Scientist: A small helical alanine, ringed by binder side chains, marks this site on a DUF2492 family protein from Corallincola. The binder is an antibody Fv.

Target: MTSIHGHKVLELILSSAPNQSLTELRQLVINNFGADAIYHTCSESDMDLDSLLAFFVARGKVAGDDGALNVDETKICQHH

Starting design: VH: EVQLVESGGGLVQPGGSLRLSCAASGYTFTDNYINWVRQAPGKGLEWVGWIDTGTGETTYAADFKRRFTFSLDTSKSTAYLQMNSLRAEDTAVYYCAKMEFKFSFARKEGDVWGQGTLVTVSS VL: DIQMTQSPSSLSASVGDRVTITCSASQDIIKVLNWYQQKPGKAPKVLIYFASRLQSGVPSRFSGSGSGTDFTLTISSLQPEDFATYYCQQDLNLKSTFGQGTKVEIK

Backbone model:
Amino acid sequence: MTSIHGHKVLELILSSAPNQSLTELRQLVINNFGADAIYHTCSESDMDLDSLLAFFVARGKVAGDDGALNVDETKICQHH
Amino acid sequence: EVQLVESGGGLVQPGGSLRLSCAASGYTFTDNYINWVRQAPGKGLEWVGWIDTGTGETTYAADFKRRFTFSLDTSKSTAYLQMNSLRAEDTAVYYCAKMEFKFSFARKEGDVWGQGTLVTVSS
Amino acid sequence: DIQMTQSPSSLSASVGDRVTITCSASQDIIKVLNWYQQKPGKAPKVLIYFASRLQSGVPSRFSGSGSGTDFTLTISSLQPEDFATYYCQQDLNLKSTFGQGTKVEIK
Repeated sequence: MTSIHGHKVLELILSSAPNQSLTELRQLVINNFGADAIYHTCSESDMDLDSLLAFFVARGKVAGDDGALNVDETKICQHH
Repeated sequence: EVQLVESGGGLVQPGGSLRLSCAASGYTFTDNYINWVRQAPGKGLEWVGWIDTGTGETTYAADFKRRFTFSLDTSKSTAYLQMNSLRAEDTAVYYCAKMEFKFSFARKEGDVWGQGTLVTVSS
Repeated sequence: DIQMTQSPSSLSASVGDRVTITCSASQDIIKVLNWYQQKPGKAPKVLIYFASRLQSGVPSRFSGSGSGTDFTLTISSLQPEDFATYYCQQDLNLKSTFGQGTKVEIK
């Protein structure tokens, strides 16, 4: 399986409806990349979807409360 | 080899102030977060907040935002917890902890906690 | 803020028993849940991180499971050194919350 860069996932989320829940984001990503896809970022590898989403929230790349989640475009491609 | 040591606890009267220190050694101080967690006698763990030792960014649990302030002296590899307007219910052991970044598949170390410092608020 | 509800508050068990402790989160925390063990007079020690990953040096009788809002810590065969208090902790968005703890006592 080829690992998918998280930036592609952020682009997908950004192009979708705003103010999503974690459940909606999971479904969006699964619909586009498959339930068993593996992800990486510049700093992390071998991530499943939940690891990737948790990374985005922790680094502020996806911000807001559940049901109001949005990509923070200013944080895309930050390495730390 | 990584160590955190709390100090500055003691007896203080209600309404008083106290500053706790968390001295770090054995790692690059600015690469991590320092969390503060307290535990009242016979009670559970309560997260107070954290400070990013590289940026100075802070986050506090809602109950502590107004009375507790984190700060740093990076030249001493030390984090501080300033507590003001202390109440009897602030009586607790206060821990500082270096919590490893939770999303790394290459984790080798767990959390490092100090042994805690007791703060007693009593008149 | 995300609230964590731990169950049970305490339990009594014998050496060799299977022990199960649960945590429920007030909202979806993905898998960003840790389990800690604390013995009297000591700082907490992490056992499980990211819901199911065993911390290095922790015996394999400890396991964790769950995702979203409901999580479980299991001790498959309780040992004398496992009598302690256990806490779950969520750490999504770097605003941590602990459950109230589960005290595991000798029967």

Colleague: Every structure and outcome here is computed, with a modelled interface rather than an experiment deciding each verdict. H: and L: mark the binder's heavy and light chains, each numbered sequentially. Unprefixed residues are the target's.

Scientist: What does H:p.Phe103Trp do in CDR-H3?

Colleague: It is predicted to be harmless but no improvement, so the starting design remains our baseline, the best so far. H:Phe103 rests against Ala54, Phe55 and Ala58. The larger ring keeps the latter two, while H:Phe101 loses Arg59. Extra bulk appears tolerated without benefit.

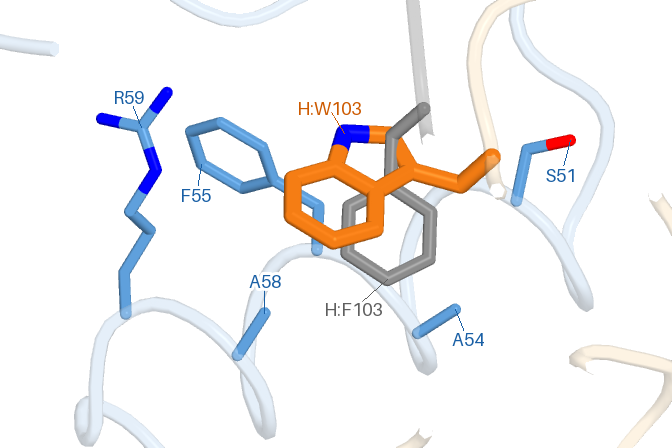
H:p.Phe103Trp near Ala54, Phe55 and Ala58, with the old side chain gray, the new one orange and target residues blue. In every panel, a dashed line is a polar contact in that particular model; the text goes by what most predictions agree on, which may be fewer bonds.

Scientist: And L:p.Ile30Lys in CDR-L1?

Colleague: Predicted affinity is far lower. L:Ile30 nestles among Leu22, Asp50, Leu53 and Ala54, whereas the variant has no reliable placement. This largely nonpolar patch probably accommodates a charge poorly.

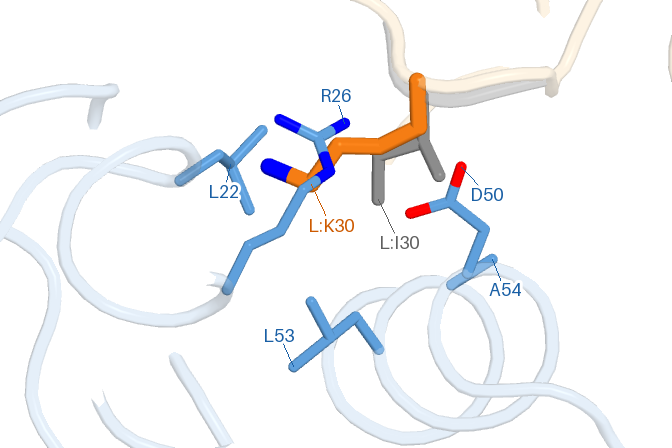
L:p.Ile30Lys overlaid on the earlier pose, beside Leu22, Asp50 and Leu53.

Scientist: What about H:p.Phe105Ser, with L:p.Leu92Met and L:p.Leu94Tyr in CDR-L3?

Colleague: That variant is far inferior by the score. In the baseline, H:Phe105 covers Asp46, Met47 and Ser51, L:Leu92 meets Val57, and L:Leu94 grazes Ala58. Lost packing could be responsible, but the new pose is uncertain and no replacement is isolated.

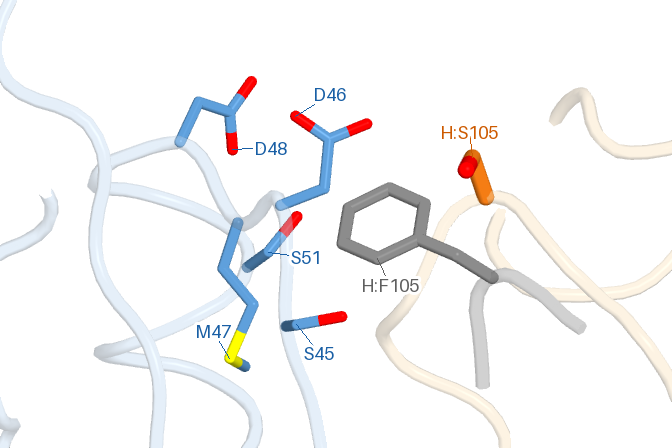
H:p.Phe105Ser near Asp46, Met47 and Ser51.

Scientist: How does L:p.Asp28Ser fare in CDR-L1?

Colleague: It is predicted to be harmful. L:Asp28 touches Leu22 and forms a salt bridge with Arg26, but also lies near the negative Asp66. Serine removes both attraction and repulsion, and without a dependable pose the cause stays unclear.

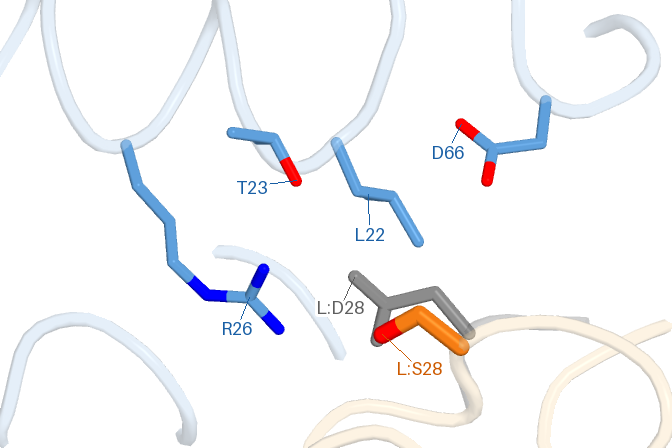
L:p.Asp28Ser overlaid on the earlier pose, near Leu22, Arg26 and Asp66.

Scientist: Suppose we combine H:p.Phe103Gly, L:p.Val32Glu and L:p.Asn93Asp.

Colleague: Predicted affinity is much lower, and the complex cannot be placed confidently. Glycine removes the ring lying against the helix. L:Val32 and L:Asn93 skim Ala54 and Val57 respectively, so acids there may put charge against nonpolar surface.

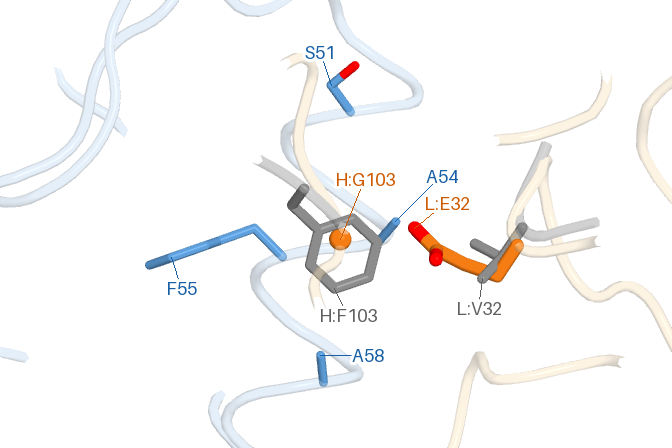
H:p.Phe103Gly and L:p.Val32Glu near Ala54, Phe55 and Ala58.

Scientist: And H:p.Ser104Arg, H:p.Phe105Met and L:p.Ile30Met?

Colleague: By the score, the combination is inferior. H:Ser104 only brushes Glu44 beforehand, while the other two positions supply packing. Flexible methionines may fit less snugly than a ring and a branched chain, though no trustworthy pose confirms it.

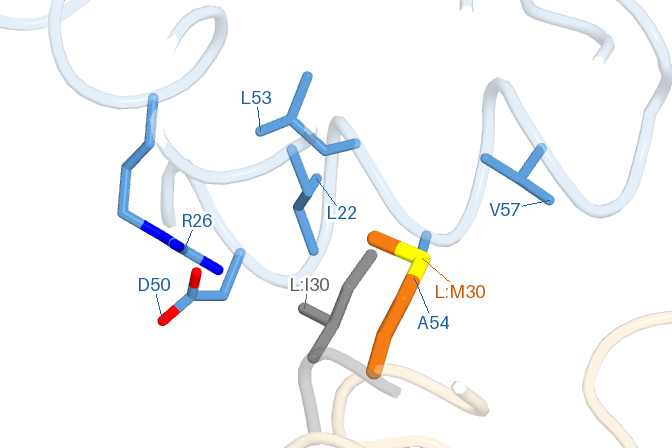
L:p.Ile30Met among Leu22, Leu53 and Ala54.

Scientist: What comes of H:p.Ser104Lys with L:p.Ile30Leu?

Colleague: Predicted affinity is lower. Leucine keeps isoleucine's partners, but H:Lys104 finds no stable contact, despite serine's proximity to the acidic Glu44. H:Phe101 also loses Arg59, and L:Asp28 no longer neighbors Asp66. Either replacement could carry the cost.

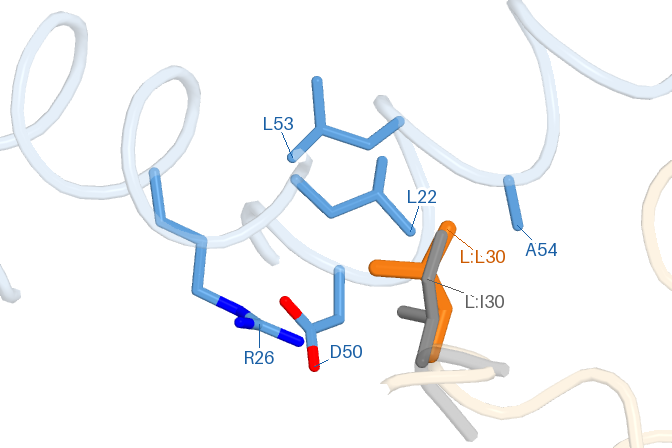
L:p.Ile30Leu among Leu22, Asp50, Leu53 and Ala54.

Scientist: How about L:p.Lys31Asn with L:p.Leu94Phe?

Colleague: The pair is predicted to be harmful. L:Lys31 lightly touches Asp48 and Asp50, as L:Leu94 does Ala58. Losing a positive charge near acids, or adding bulk by the helix, might matter, but the variant's placement is unresolved.

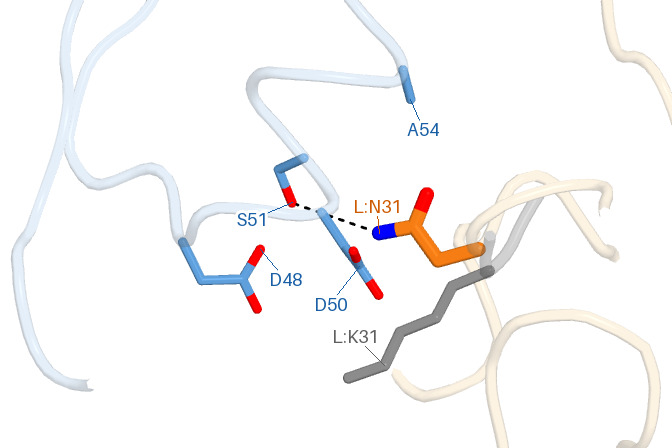
L:p.Lys31Asn near Asp48 and Asp50.

Scientist: What about L:p.Phe50Trp in CDR-L2?

Colleague: Predicted affinity is higher, and this becomes the baseline. Tryptophan retains Ser51 and Ala54 and adds Asp50, suggesting that its broader ring covers the helix better. Elsewhere, H:Phe103 gains Met47 and L:Leu92 gains Ala54, while H:Phe105 loses Met47 and Ser51 and H:Phe101 loses Arg59.

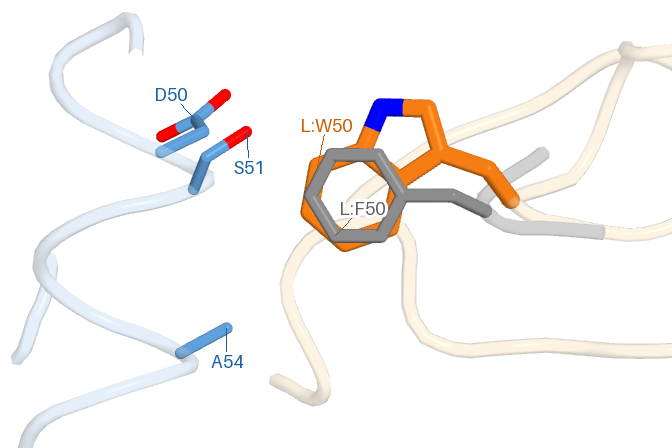
L:p.Phe50Trp beside Asp50, Ser51 and Ala54.

Scientist: And H:p.Tyr33Pro in CDR-H1, with L:p.Asn93Lys?

Colleague: This variant is superior by the score, so both carry forward. Where asparagine merely grazes Val57, L:Lys93 lies against it and hydrogen-bonds to the Gly64 backbone. L:Gln27 also engages Asp65. Lysine's hydrocarbon stem and polar tip plausibly suit this helix-to-loop edge, although H:Pro33, with no steady contact, could contribute indirectly.

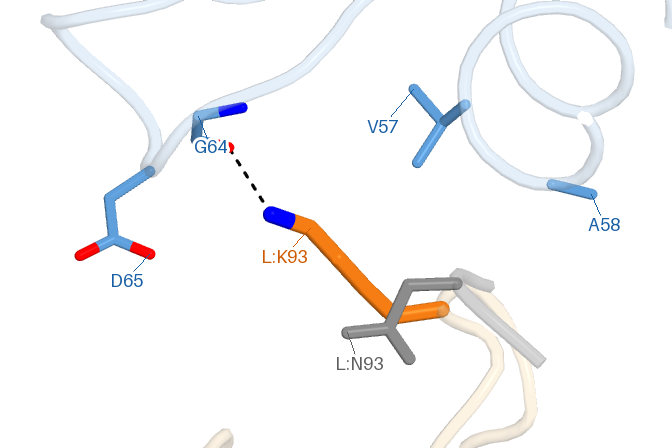
L:p.Asn93Lys near Val57, Gly64 and Asp65.

Scientist: What happens with H:p.Lys102Leu and L:p.Asp28Asn?

Colleague: Together they are predicted to be very harmful. L:Asn28 keeps Leu22 but loses both the Arg26 bridge and the Asp66 repulsion. Neither H:Lys102 nor its replacement holds the target steadily, yet H:Ser104 loses the hydrogen bonds it now makes with Glu44 and Ser45. CDR-H3 may be shifting.

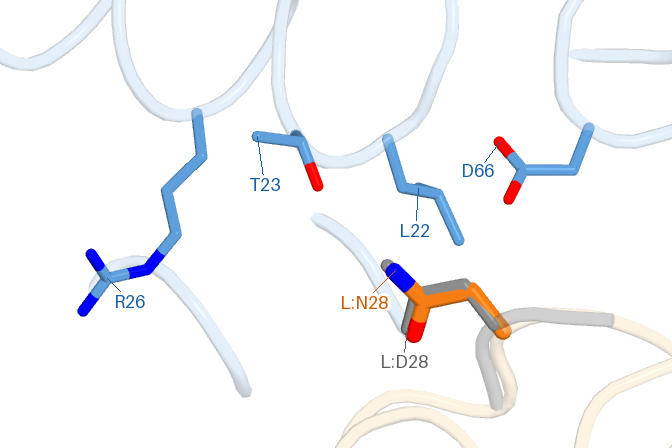
L:p.Asp28Asn near Leu22, Arg26 and Asp66.

Scientist: And L:p.Asp28Asn with H:p.Lys108Met and H:p.Gly110Phe in CDR-H3?

Colleague: That set is predicted to be helpful and joins the baseline. L:Asn28 again keeps only Leu22, so the Arg26 bridge appears dispensable. Neither heavy-chain position has a stable contact before or after, but they may reshape the loop: H:Lys102 gains a salt bridge with Glu44, and H:Phe105 releases Asp46. L:Leu94 also settles against Ala58. The contrast with the previous variant points to the accompanying replacements.

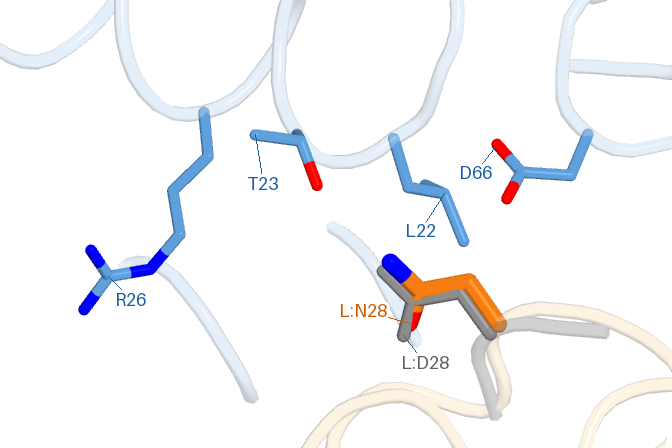
L:p.Asp28Asn with Leu22, Thr23, Arg26 and Asp66.

Scientist: How do H:p.Phe103Trp, H:p.Ser104Ile and L:p.Leu92Met fare?

Colleague: They are far inferior by the score. Tryptophan preserves the ring's partners, but H:Ile104 trades serine's Glu44 hydrogen bonds for contact with Ser45 and Asp46. L:Met92 keeps Val57 but loses Ala54, and H:Lys102 loses Glu44. Weaker anchoring to that acid is a plausible cause.

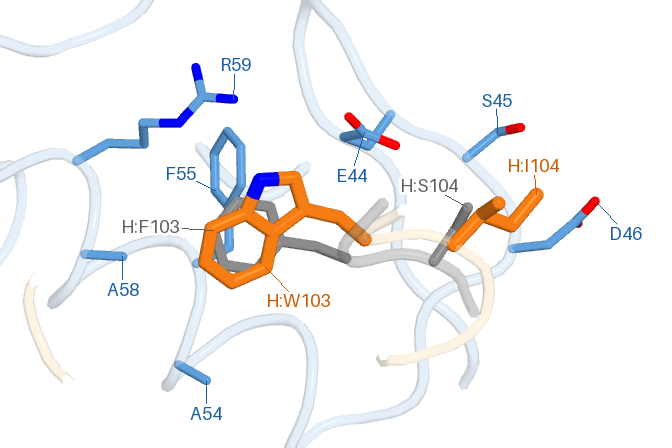
H:p.Phe103Trp and H:p.Ser104Ile near Glu44, Asp46 and Phe55.

Scientist: What about H:p.Phe103Tyr, H:p.Ser104Gln and L:p.Lys93Glu?

Colleague: Predicted affinity is lower. Tyrosine gains Met47 and a backbone hydrogen bond to Ser51, but loses Ala58. Glutamine leaves Glu44 for Ser45 and Asp46. L:Glu93 barely reaches Val57 and gives up the Gly64 hydrogen bond and the baseline's salt bridge with Asp65. Reversing the charge beside that acid probably contributes.

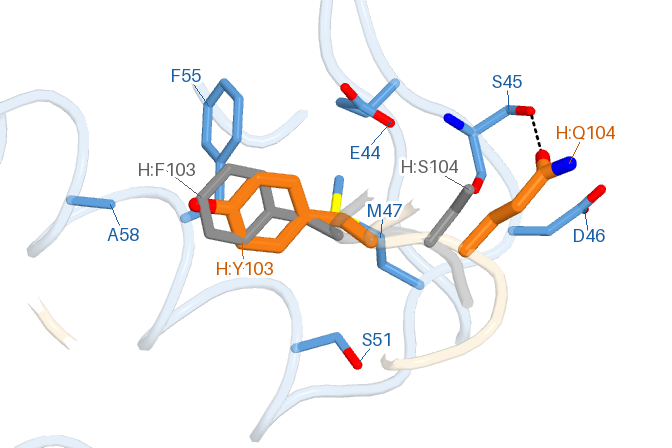
H:p.Phe103Tyr and H:p.Ser104Gln near Glu44, Ser45, Met47 and Ser51.

Scientist: And H:p.Phe101Pro alone?

Colleague: It is predicted to be strongly harmful. Losing a faint touch on Arg59 hardly explains that, but H:Lys102 also loses Glu44, and H:Phe103 loses Ala54. Proline's constrained backbone may distort CDR-H3.

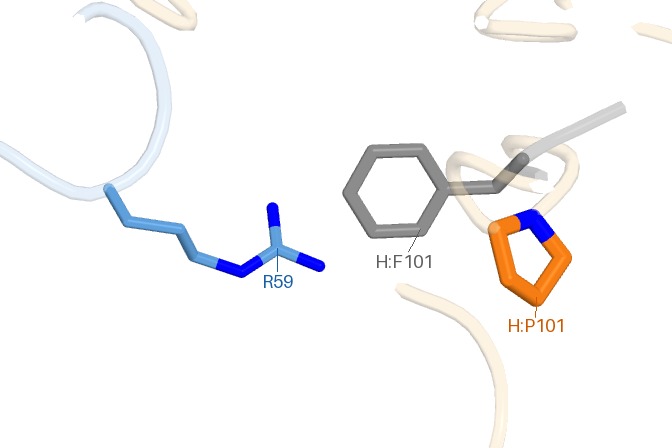
H:p.Phe101Pro beside Arg59.

Scientist: What of H:p.Phe101Ile, H:p.Ala106Gly and L:p.Asp91Asn?

Colleague: Predicted affinity is higher, and all three are kept. Isoleucine brushes Arg59 as phenylalanine does, glycine drops a slight Ser51 contact, and L:Asn91, like the aspartate, has no steady partner. H:Ser104 adds packing against Glu44, and L:Gln27 hydrogen-bonds to the Asp66 backbone. However, salt bridges from H:Lys102 to Glu44 and L:Lys31 to Asp50 disappear, so the contacts do not clearly explain the gain.

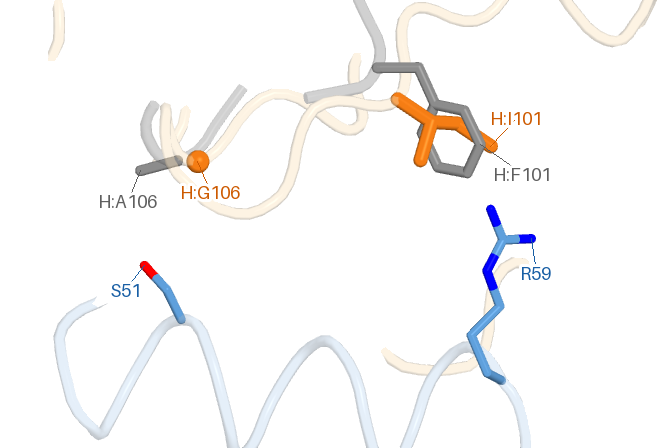
H:p.Phe101Ile and H:p.Ala106Gly near Ser51 and Arg59.

Scientist: And L:p.Leu92Lys with L:p.Leu94Gly?

Colleague: The variant is far inferior by the score, with no convincing pose. The leucines cover Val57 and Ala58 respectively, so introducing a charge and removing a side chain probably undermines that nonpolar packing.

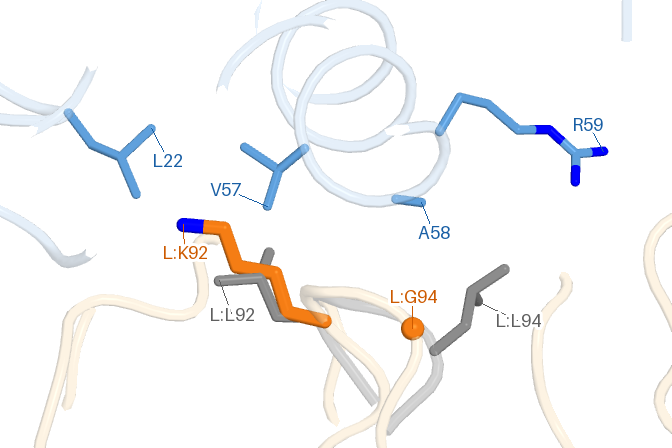
L:p.Leu92Lys and L:p.Leu94Gly overlaid on the earlier pose, near Val57 and Ala58.

Scientist: Which design is best overall?

Colleague: The current baseline, whose predicted affinity is far higher than the start's and whose interface is confidently modelled. It carries H:p.Tyr33Pro, H:p.Phe101Ile, H:p.Ala106Gly, H:p.Lys108Met, H:p.Gly110Phe, L:p.Asp28Asn, L:p.Phe50Trp, L:p.Asp91Asn and L:p.Asn93Lys.

Final design: VH: EVQLVESGGGLVQPGGSLRLSCAASGYTFTDNPINWVRQAPGKGLEWVGWIDTGTGETTYAADFKRRFTFSLDTSKSTAYLQMNSLRAEDTAVYYCAKMEIKFSFGRMEFDVWGQGTLVTVSS VL: DIQMTQSPSSLSASVGDRVTITCSASQNIIKVLNWYQQKPGKAPKVLIYWASRLQSGVPSRFSGSGSGTDFTLTISSLQPEDFATYYCQQNLKLKSTFGQGTKVEIK

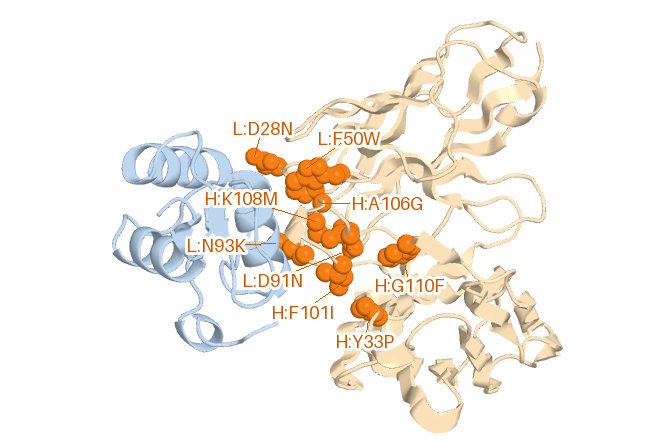
The whole final complex, with the target pale blue, the binder pale orange and side chains differing from the start as orange spheres.

Scientist: So what does this target want from a binder?

Colleague: The predictions favor nonpolar cover around Ala54: an aromatic ring at H:103 against Phe55 and Ala58, tryptophan at L:50 over Asp50 and Ser51, isoleucine at L:30 by Leu22 and Leu53, and leucines at L:92 and L:94 on Val57 and Ala58. At the acidic loops they favor polar partners, with H:Ser104 bonding to Glu44, L:Lys93 reaching Gly64 and Asp65, and L:Gln27 meeting the Asp66 backbone.

Single replacements argue against lysine at L:30, proline at H:101 and serine at L:28, where asparagine can serve. Combined ones suggest, less certainly, avoiding larger residues at H:104, acids at L:93, and charging or stripping away the nonpolar side chains that cover the helix.